Side-chain swaps in a minibinder against a DUF1285 protein

The target was a DUF1285 domain-containing protein from Permianibacter.

Target sequence: MSNEKLEALSARLGQAGRDSRNWSPSHCGDIDIRIDRDGQWHYLDSPIQRLELVKLFASVLRFEEGEYFLVTPVEKLRIQVEDAPFLIADADLLAEGQPEQRVQMKTTLGEVFELDAEHPIKMLGEGDETKPYAHVRDGLWGLLSRPCYYRLVEQVETLPDQEDQYGLFSRGLWFRLL

Starting binder sequence: MSEEEVLEVLADFIEEYIERRLEEGGYDEEEYRALVALALVSQAVEAGDYEEAERFLREGPRNHEEVERVFREALRR

The two are predicted to dock like this:
Amino acid sequence: MSNEKLEALSARLGQAGRDSRNWSPSHCGDIDIRIDRDGQWHYLDSPIQRLELVKLFASVLRFEEGEYFLVTPVEKLRIQVEDAPFLIADADLLAEGQPEQRVQMKTTLGEVFELDAEHPIKMLGEGDETKPYAHVRDGLWGLLSRPCYYRLVEQVETLPDQEDQYGLFSRGLWFRLL
Amino acid sequence: MSEEEVLEVLADFIEEYIERRLEEGGYDEEEYRALVALALVSQAVEAGDYEEAERFLREGPRNHEEVERVFREALRR
Repeated sequence: MSNEKLEALSARLGQAGRDSRNWSPSHCGDIDIRIDRDGQWHYLDSPIQRLELVKLFASVLRFEEGEYFLVTPVEKLRIQVEDAPFLIADADLLAEGQPEQRVQMKTTLGEVFELDAEHPIKMLGEGDETKPYAHVRDGLWGLLSRPCYYRLVEQVETLPDQEDQYGLFSRGLWFRLL
Repeated sequence: MSEEEVLEVLADFIEEYIERRLEEGGYDEEEYRALVALALVSQAVEAGDYEEAERFLREGPRNHEEVERVFREALRR
């Protein structure tokens, strides 16, 4: 790359930056980013392959009025989410069988939480399309991956008077999984 | 070298810069948002969306300072 072309590009970028210095942070736009049903991030239908970039994007992800945004210094950029913004691929029972039992969950991006009142699980959808979701943070939900869900289902209990409900206790609360 | 080829080289430097800054840690929210703007440049270049990559570079007030530092480093090579 020639130094002349680098300097010309740098001069153009410097000029543009000065021209935008009054930019409002509340500006709203769109970007062709999509989180698919498996939690994979895409730009223009091409997978974003570097996990650290995906984690960085997720760190500024916001859910507002039914829509998802990435927040930059100059604008909020609307993105598309096909199902849930997070995929939960790991779940473990801590202190299994004890009163202090906790169901710990982990997203594919490294978010870790336990099922409790702040992080409930919800079974959403109708009939055969019912899917398990858990609240991760700030109105952002994660879909449990099929392997993760089936492993949890293998450990479910019943309540004495609830013959058709199967679930798990976490931090003293009951969460239905079936 | 075309502008597209310059943007490709810039994207490589941006990715290295971001990785280093994330390893250093200690950022506030404004710096994370600025890093996101740089990451969008890199991702747009990777997808061949050079017009959008240039827009992100031009329109981020913090971006031009970081990009100019990256360019100055590249020019010293």

All structures and effects on binding described here were computed by a prediction model, and none was measured in the laboratory.

The first mutant swapped L to F at position 22 and A to L at position 44 of the binder. Predicted affinity decreased sharply, and no reliable binding pose emerged. Neither original residue, in helices 1 and 2 respectively, had touched the target consistently, so lost contacts did not explain the result.

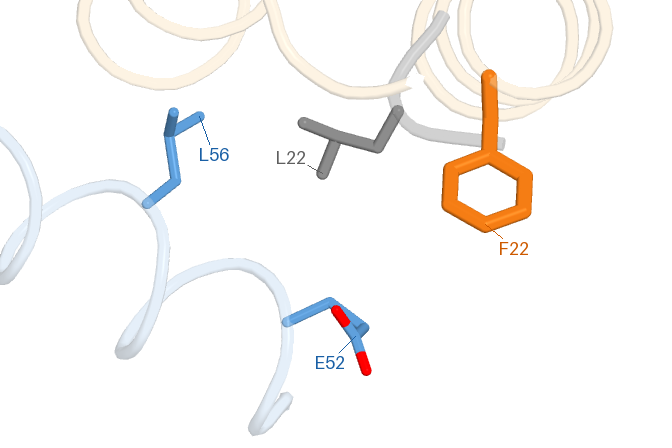
L to F at position 22, overlaid near target E52 and L56, with the old side chain gray, the new one orange and target residues blue. Only one of the repeated predictions is pictured each time, with dashes for its possible hydrogen bonds; the description keeps to bonds found in a majority of the models.

Swapping E to D at position 15 and L to F at position 35 was computed to be favorable, and this mutant became the parent sequence. In a shifted pose, D15 formed a salt bridge with target R50, where the longer E15 had made no stable contact. F35 packed against target L56, which leucine had only grazed. Binder E46 also paired with R50, and binder Y32 gained packing and a hydrogen bond with target S59. Both charge pairing and fuller nonpolar contact may have contributed.

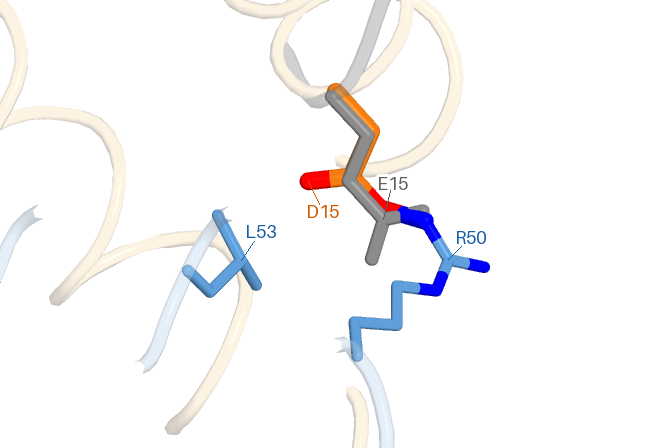
E to D at position 15, beside target R50 and L53.

With E to L at position 5, G to S at position 60 and A to P at position 74, the modelled interface deteriorated severely. The binder had no dependable placement, although none of the replaced residues had held a lasting target contact. Proline may have disturbed helix 4, but its effect could not be separated from the others.

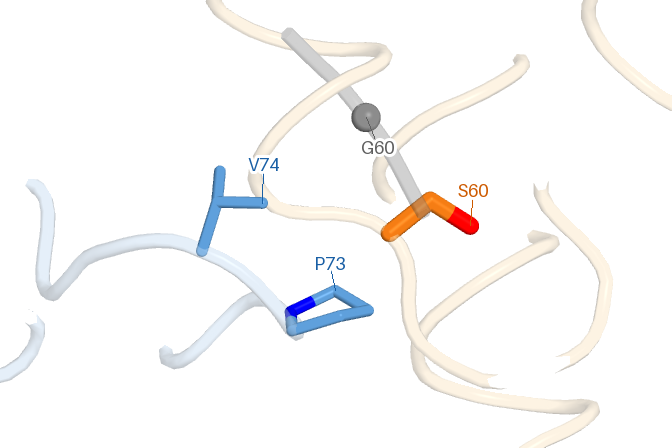
G to S at position 60, overlaid near target P73 and V74.

The next mutant combined D to E at position 15, Y to H at position 32 and R to F at position 33. It was computed to be highly unfavorable, with no credible pose. In the parent sequence, D15 had paired with target R50, Y32 had engaged target L56 and S59, and R33 had rested on target P73, near the like charge of target R62. Any of these swaps could have been responsible.

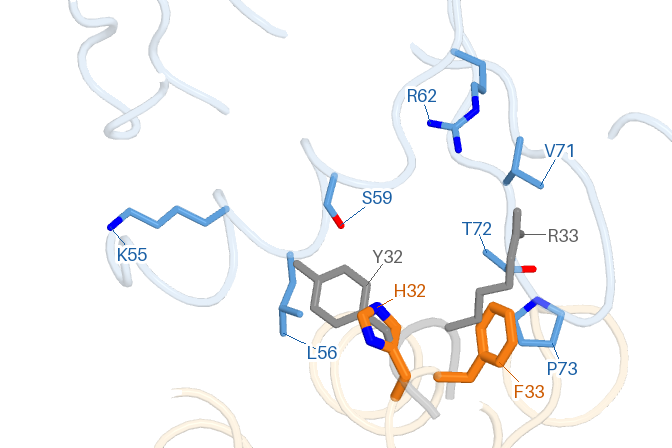
Y to H at position 32 and R to F at position 33, overlaid near target L56, S59, R62 and P73.

D to E at position 15, together with R to K at position 62, was expected to hurt greatly. Again the binder found no well-defined site. Binder R62 had only brushed target G17, S20 and R21, so suspicion fell on position 15, where one extra methylene might have misplaced the carboxylate relative to target R50.

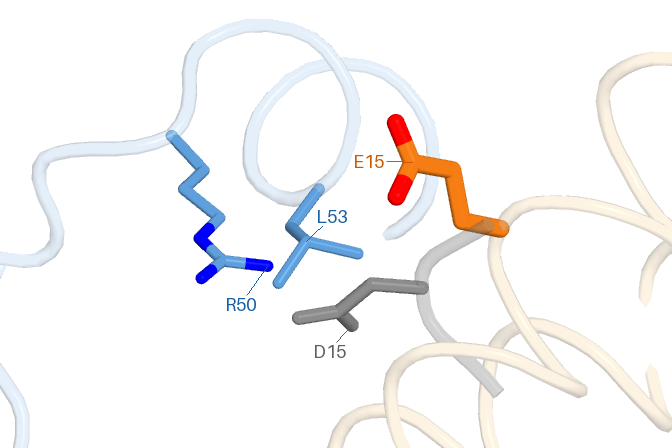
D to E at position 15, overlaid beside target R50 and L53.

Swapping R to F at position 33 and E to N at position 59 increased predicted affinity greatly, and both were carried forward. Binder R33 had packed on target P73 while lying near the positive target R62. F33 removed that like-charge pairing and covered target V60, T72 and P73, a largely nonpolar patch suited to an aromatic ring. N59, like the glutamate before it, merely skimmed target W23 and V74. The contacts pointed toward F33, though it was not tested alone.

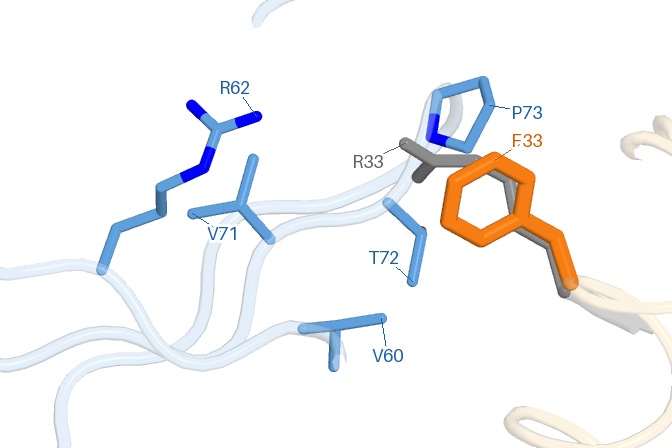
R to F at position 33, among target V60, R62, V71, T72 and P73.

A mutant with M to W at position 1, S to F at position 42 and D to W at position 49 was computed to be very unfavorable. No trustworthy complex was obtained. Binder M1 had been peripheral, but S42 had hydrogen-bonded to target R50, and D49 to target Y43 while packing on Y43 and L44. Bulky rings probably could not replace these small polar partners.

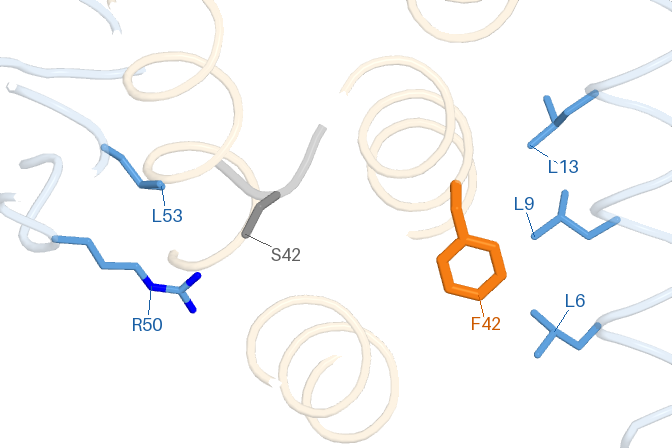
S to F at position 42, overlaid near target L9, R50 and L53.

F to L at position 35 with L to F at position 75 left predicted affinity about the same, and the parent sequence was kept. The pose shifted, L35 only grazed target L56, and F75 lost the contact that leucine had made with target L6. Binder F33 gained packing on target S20. The ring at position 35 thus seemed dispensable in this background.

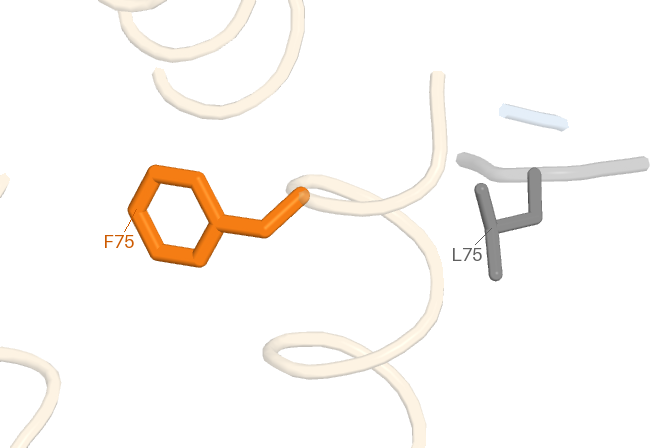
L to F at position 75, with the earlier binder overlaid and no target residue close enough to draw.

The modelled interface deteriorated markedly with D to Q at position 15 and L to I at position 40. Neutral Q15 lost the salt bridge to target R50 and lay loosely by target K5 and L9. I40 packed on target Y43, whereas L40 had packed on target F57. As the binder moved, its Y32 also lost packing on target S59. The missing charge was a plausible cause, as was the altered shape at position 40.

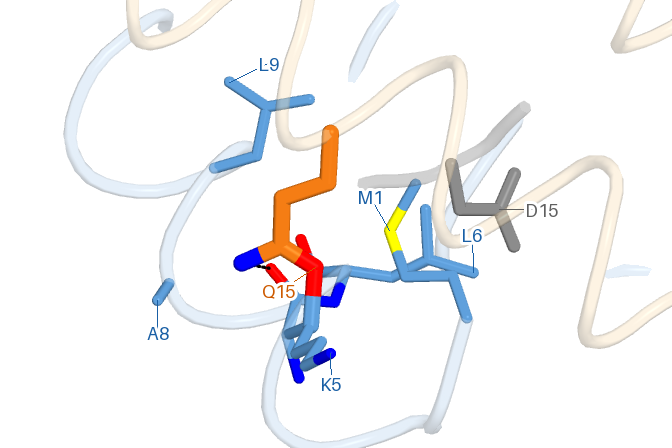
D to Q at position 15, with the earlier binder overlaid, near target K5, L6 and L9.

M to E at position 1 and D to H at position 49 were expected to hurt substantially. The pose became uncertain. Since binder M1 had scarcely reached the target, the likelier loss was the loop residue D49, with its hydrogen bond to target Y43 and packing on Y43 and L44.

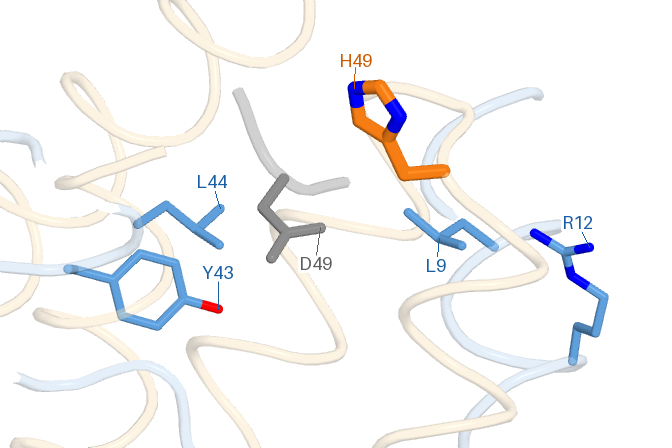
D to H at position 49, overlaid near target R12, Y43 and L44.

Swapping V to L at position 6 and F to L at position 71 was computed to be roughly neutral, and neither swap was retained. Binder V6 had packed on target M1 and L6, and binder F71 on target L6, L9 and L13. Neither leucine kept a regular contact, which suggested that this packing near the target's N terminus contributed little.

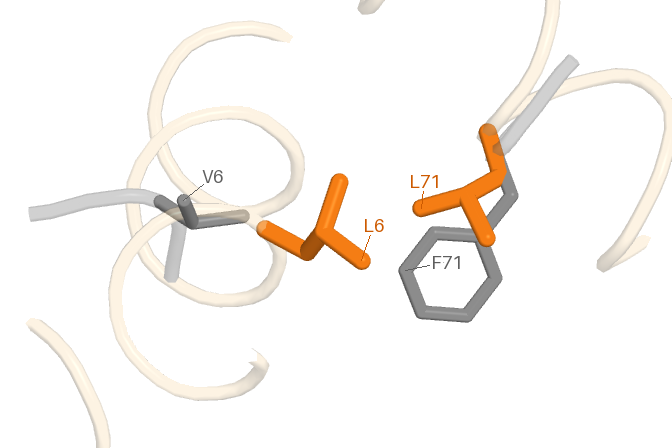
V to L at position 6 and F to L at position 71, with the earlier binder overlaid and no target residue close enough to draw.

With D to E at position 15 and Y to G at position 32, predicted affinity fell steeply. No convincing pose remained. Glycine removed the side chain that had packed on target L56 and S59 and hydrogen-bonded to S59, and it may have loosened helix 2. However, every return to E15 had fared this badly, so the share due to position 32 was unknown.

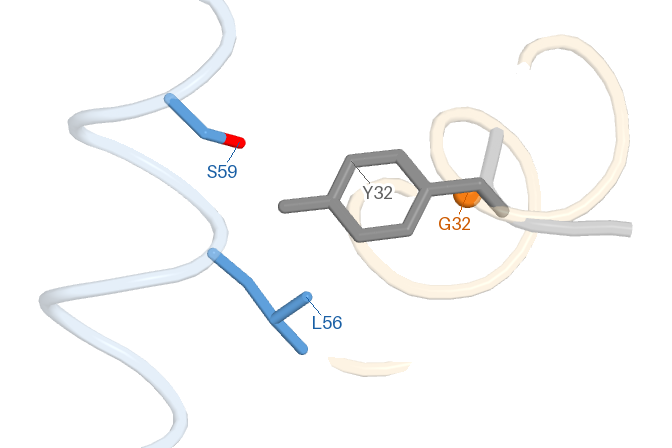
Y to G at position 32, overlaid beside target L56 and S59.

The modelled interface improved with A to S at position 47, P to R at position 61 and H to S at position 64, giving a new parent sequence. S47 packed on target Y43 as alanine had, and position 61 stayed without a steady partner. Loop position 64 traded a glancing contact with target L13 and G14 for one with V74. The gains lay elsewhere, as binder V36 met target T72, N59 hydrogen-bonded to target E75 and N63 packed on target V74, although binder A44 left target Y43. Removing proline from helix 3 may have helped the binder settle, but no swap was isolated.

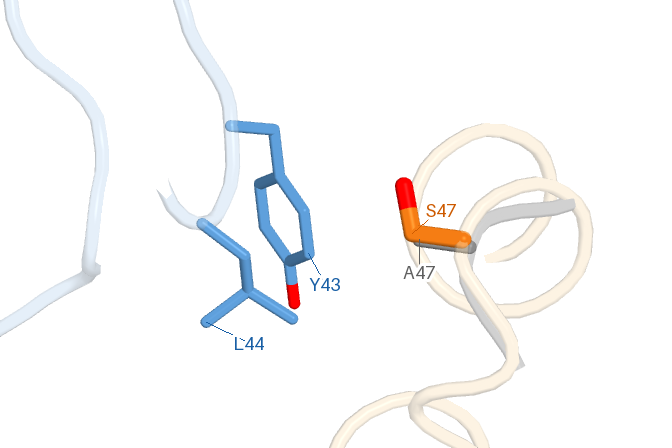
A to S at position 47, with the earlier binder overlaid, beside target Y43 and L44.

Three swaps in helix 2, E to L at position 29, F to N at position 35 and S to G at position 47, were computed to be strongly unfavorable. The binder could not be placed with confidence. Its E29 had hardly contacted target A16 and W23, whereas F35 had packed on target L56 and S47 on target Y43. Polar asparagine beside a leucine and flexible glycine within a helix were both plausible liabilities.

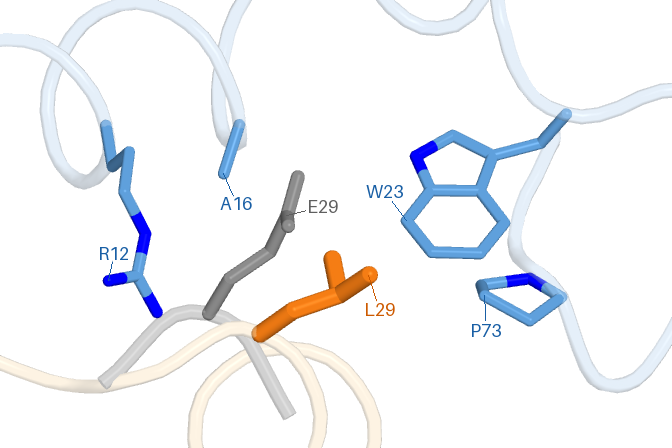
E to L at position 29, overlaid near target R12, A16, W23 and P73.

Reverting F to R at position 33 and S to A at position 47 decreased predicted affinity, so the parent sequence stood. R33 kept the contacts of F33 with target W23 and P73 but lost those with V60 and T72. A47 still packed on target Y43, while binder V36 lost target T72. This again suggested a preference for a nonpolar ring at position 33, although position 47 could have contributed.

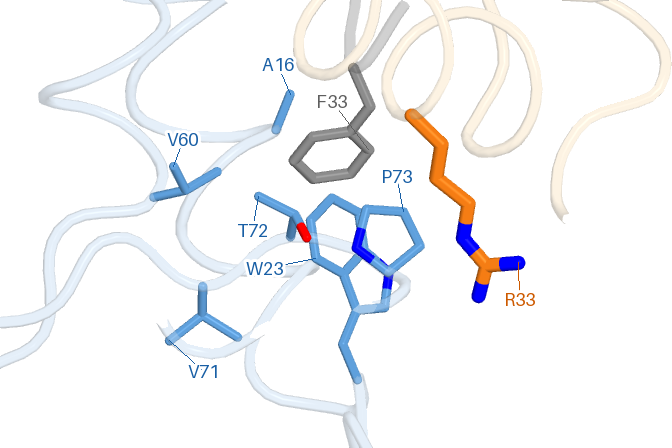
F to R at position 33, among target W23, V60, T72 and P73.

F to Y at position 35 and F to R at position 56 left the modelled interface about as good as before, and were not adopted. Y35 only brushed target L56, where phenylalanine had packed. Binder R56 exchanged packing on target I31 for a hydrogen bond to H27, a salt bridge with E75 and packing on L77. Binder L22 and A44 gained contacts with target L56 and Y43, respectively. Gains and losses may have cancelled.

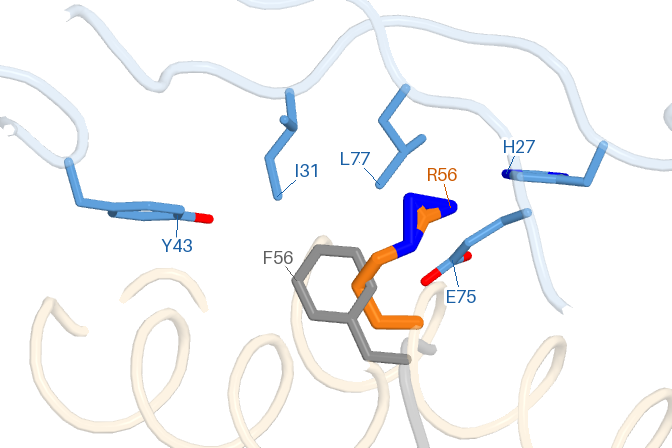
F to R at position 56, near target H27, I31, E75 and L77.

The best design carried D15, F33, F35, S47, N59, R61 and S64 in place of the starting residues. Its predicted affinity was far higher than at the start, and its interface was modelled with confidence.

Final binder sequence: MSEEEVLEVLADFIDEYIERRLEEGGYDEEEYFAFVALALVSQAVESGDYEEAERFLRNGRRNSEEVERVFREALRR

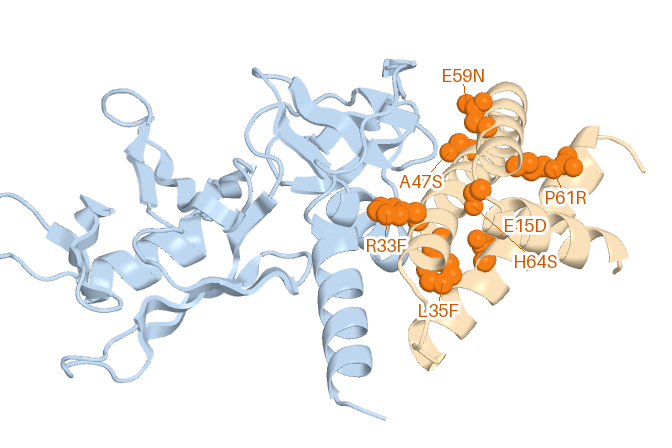
The final complex, with the target pale blue, the binder pale orange and side chains that differ from the start as orange spheres.

Overall, the predictions favored an interface carried by helix 2, with nonpolar packing flanked by polar anchors. Binder F33 covered target W23, V60, T72 and P73, while Y32, F35 and V36 met target L56, and A39 and L40 met target F57. Position 35 also tolerated leucine or tyrosine. Target R50 was best served by the short acid D15, supported by binder S42 and E46. Target Y43 was engaged by binder Q43, S47 and D49, and target E75 by binder R55 and N59.

The predictions argued against glutamate or glutamine at binder position 15, arginine at 33, bulky replacements at 42 or 49, loss of tyrosine at 32, and glycine or proline introduced into helices. Because the swaps always came in groups, each of these preferences remained an inference.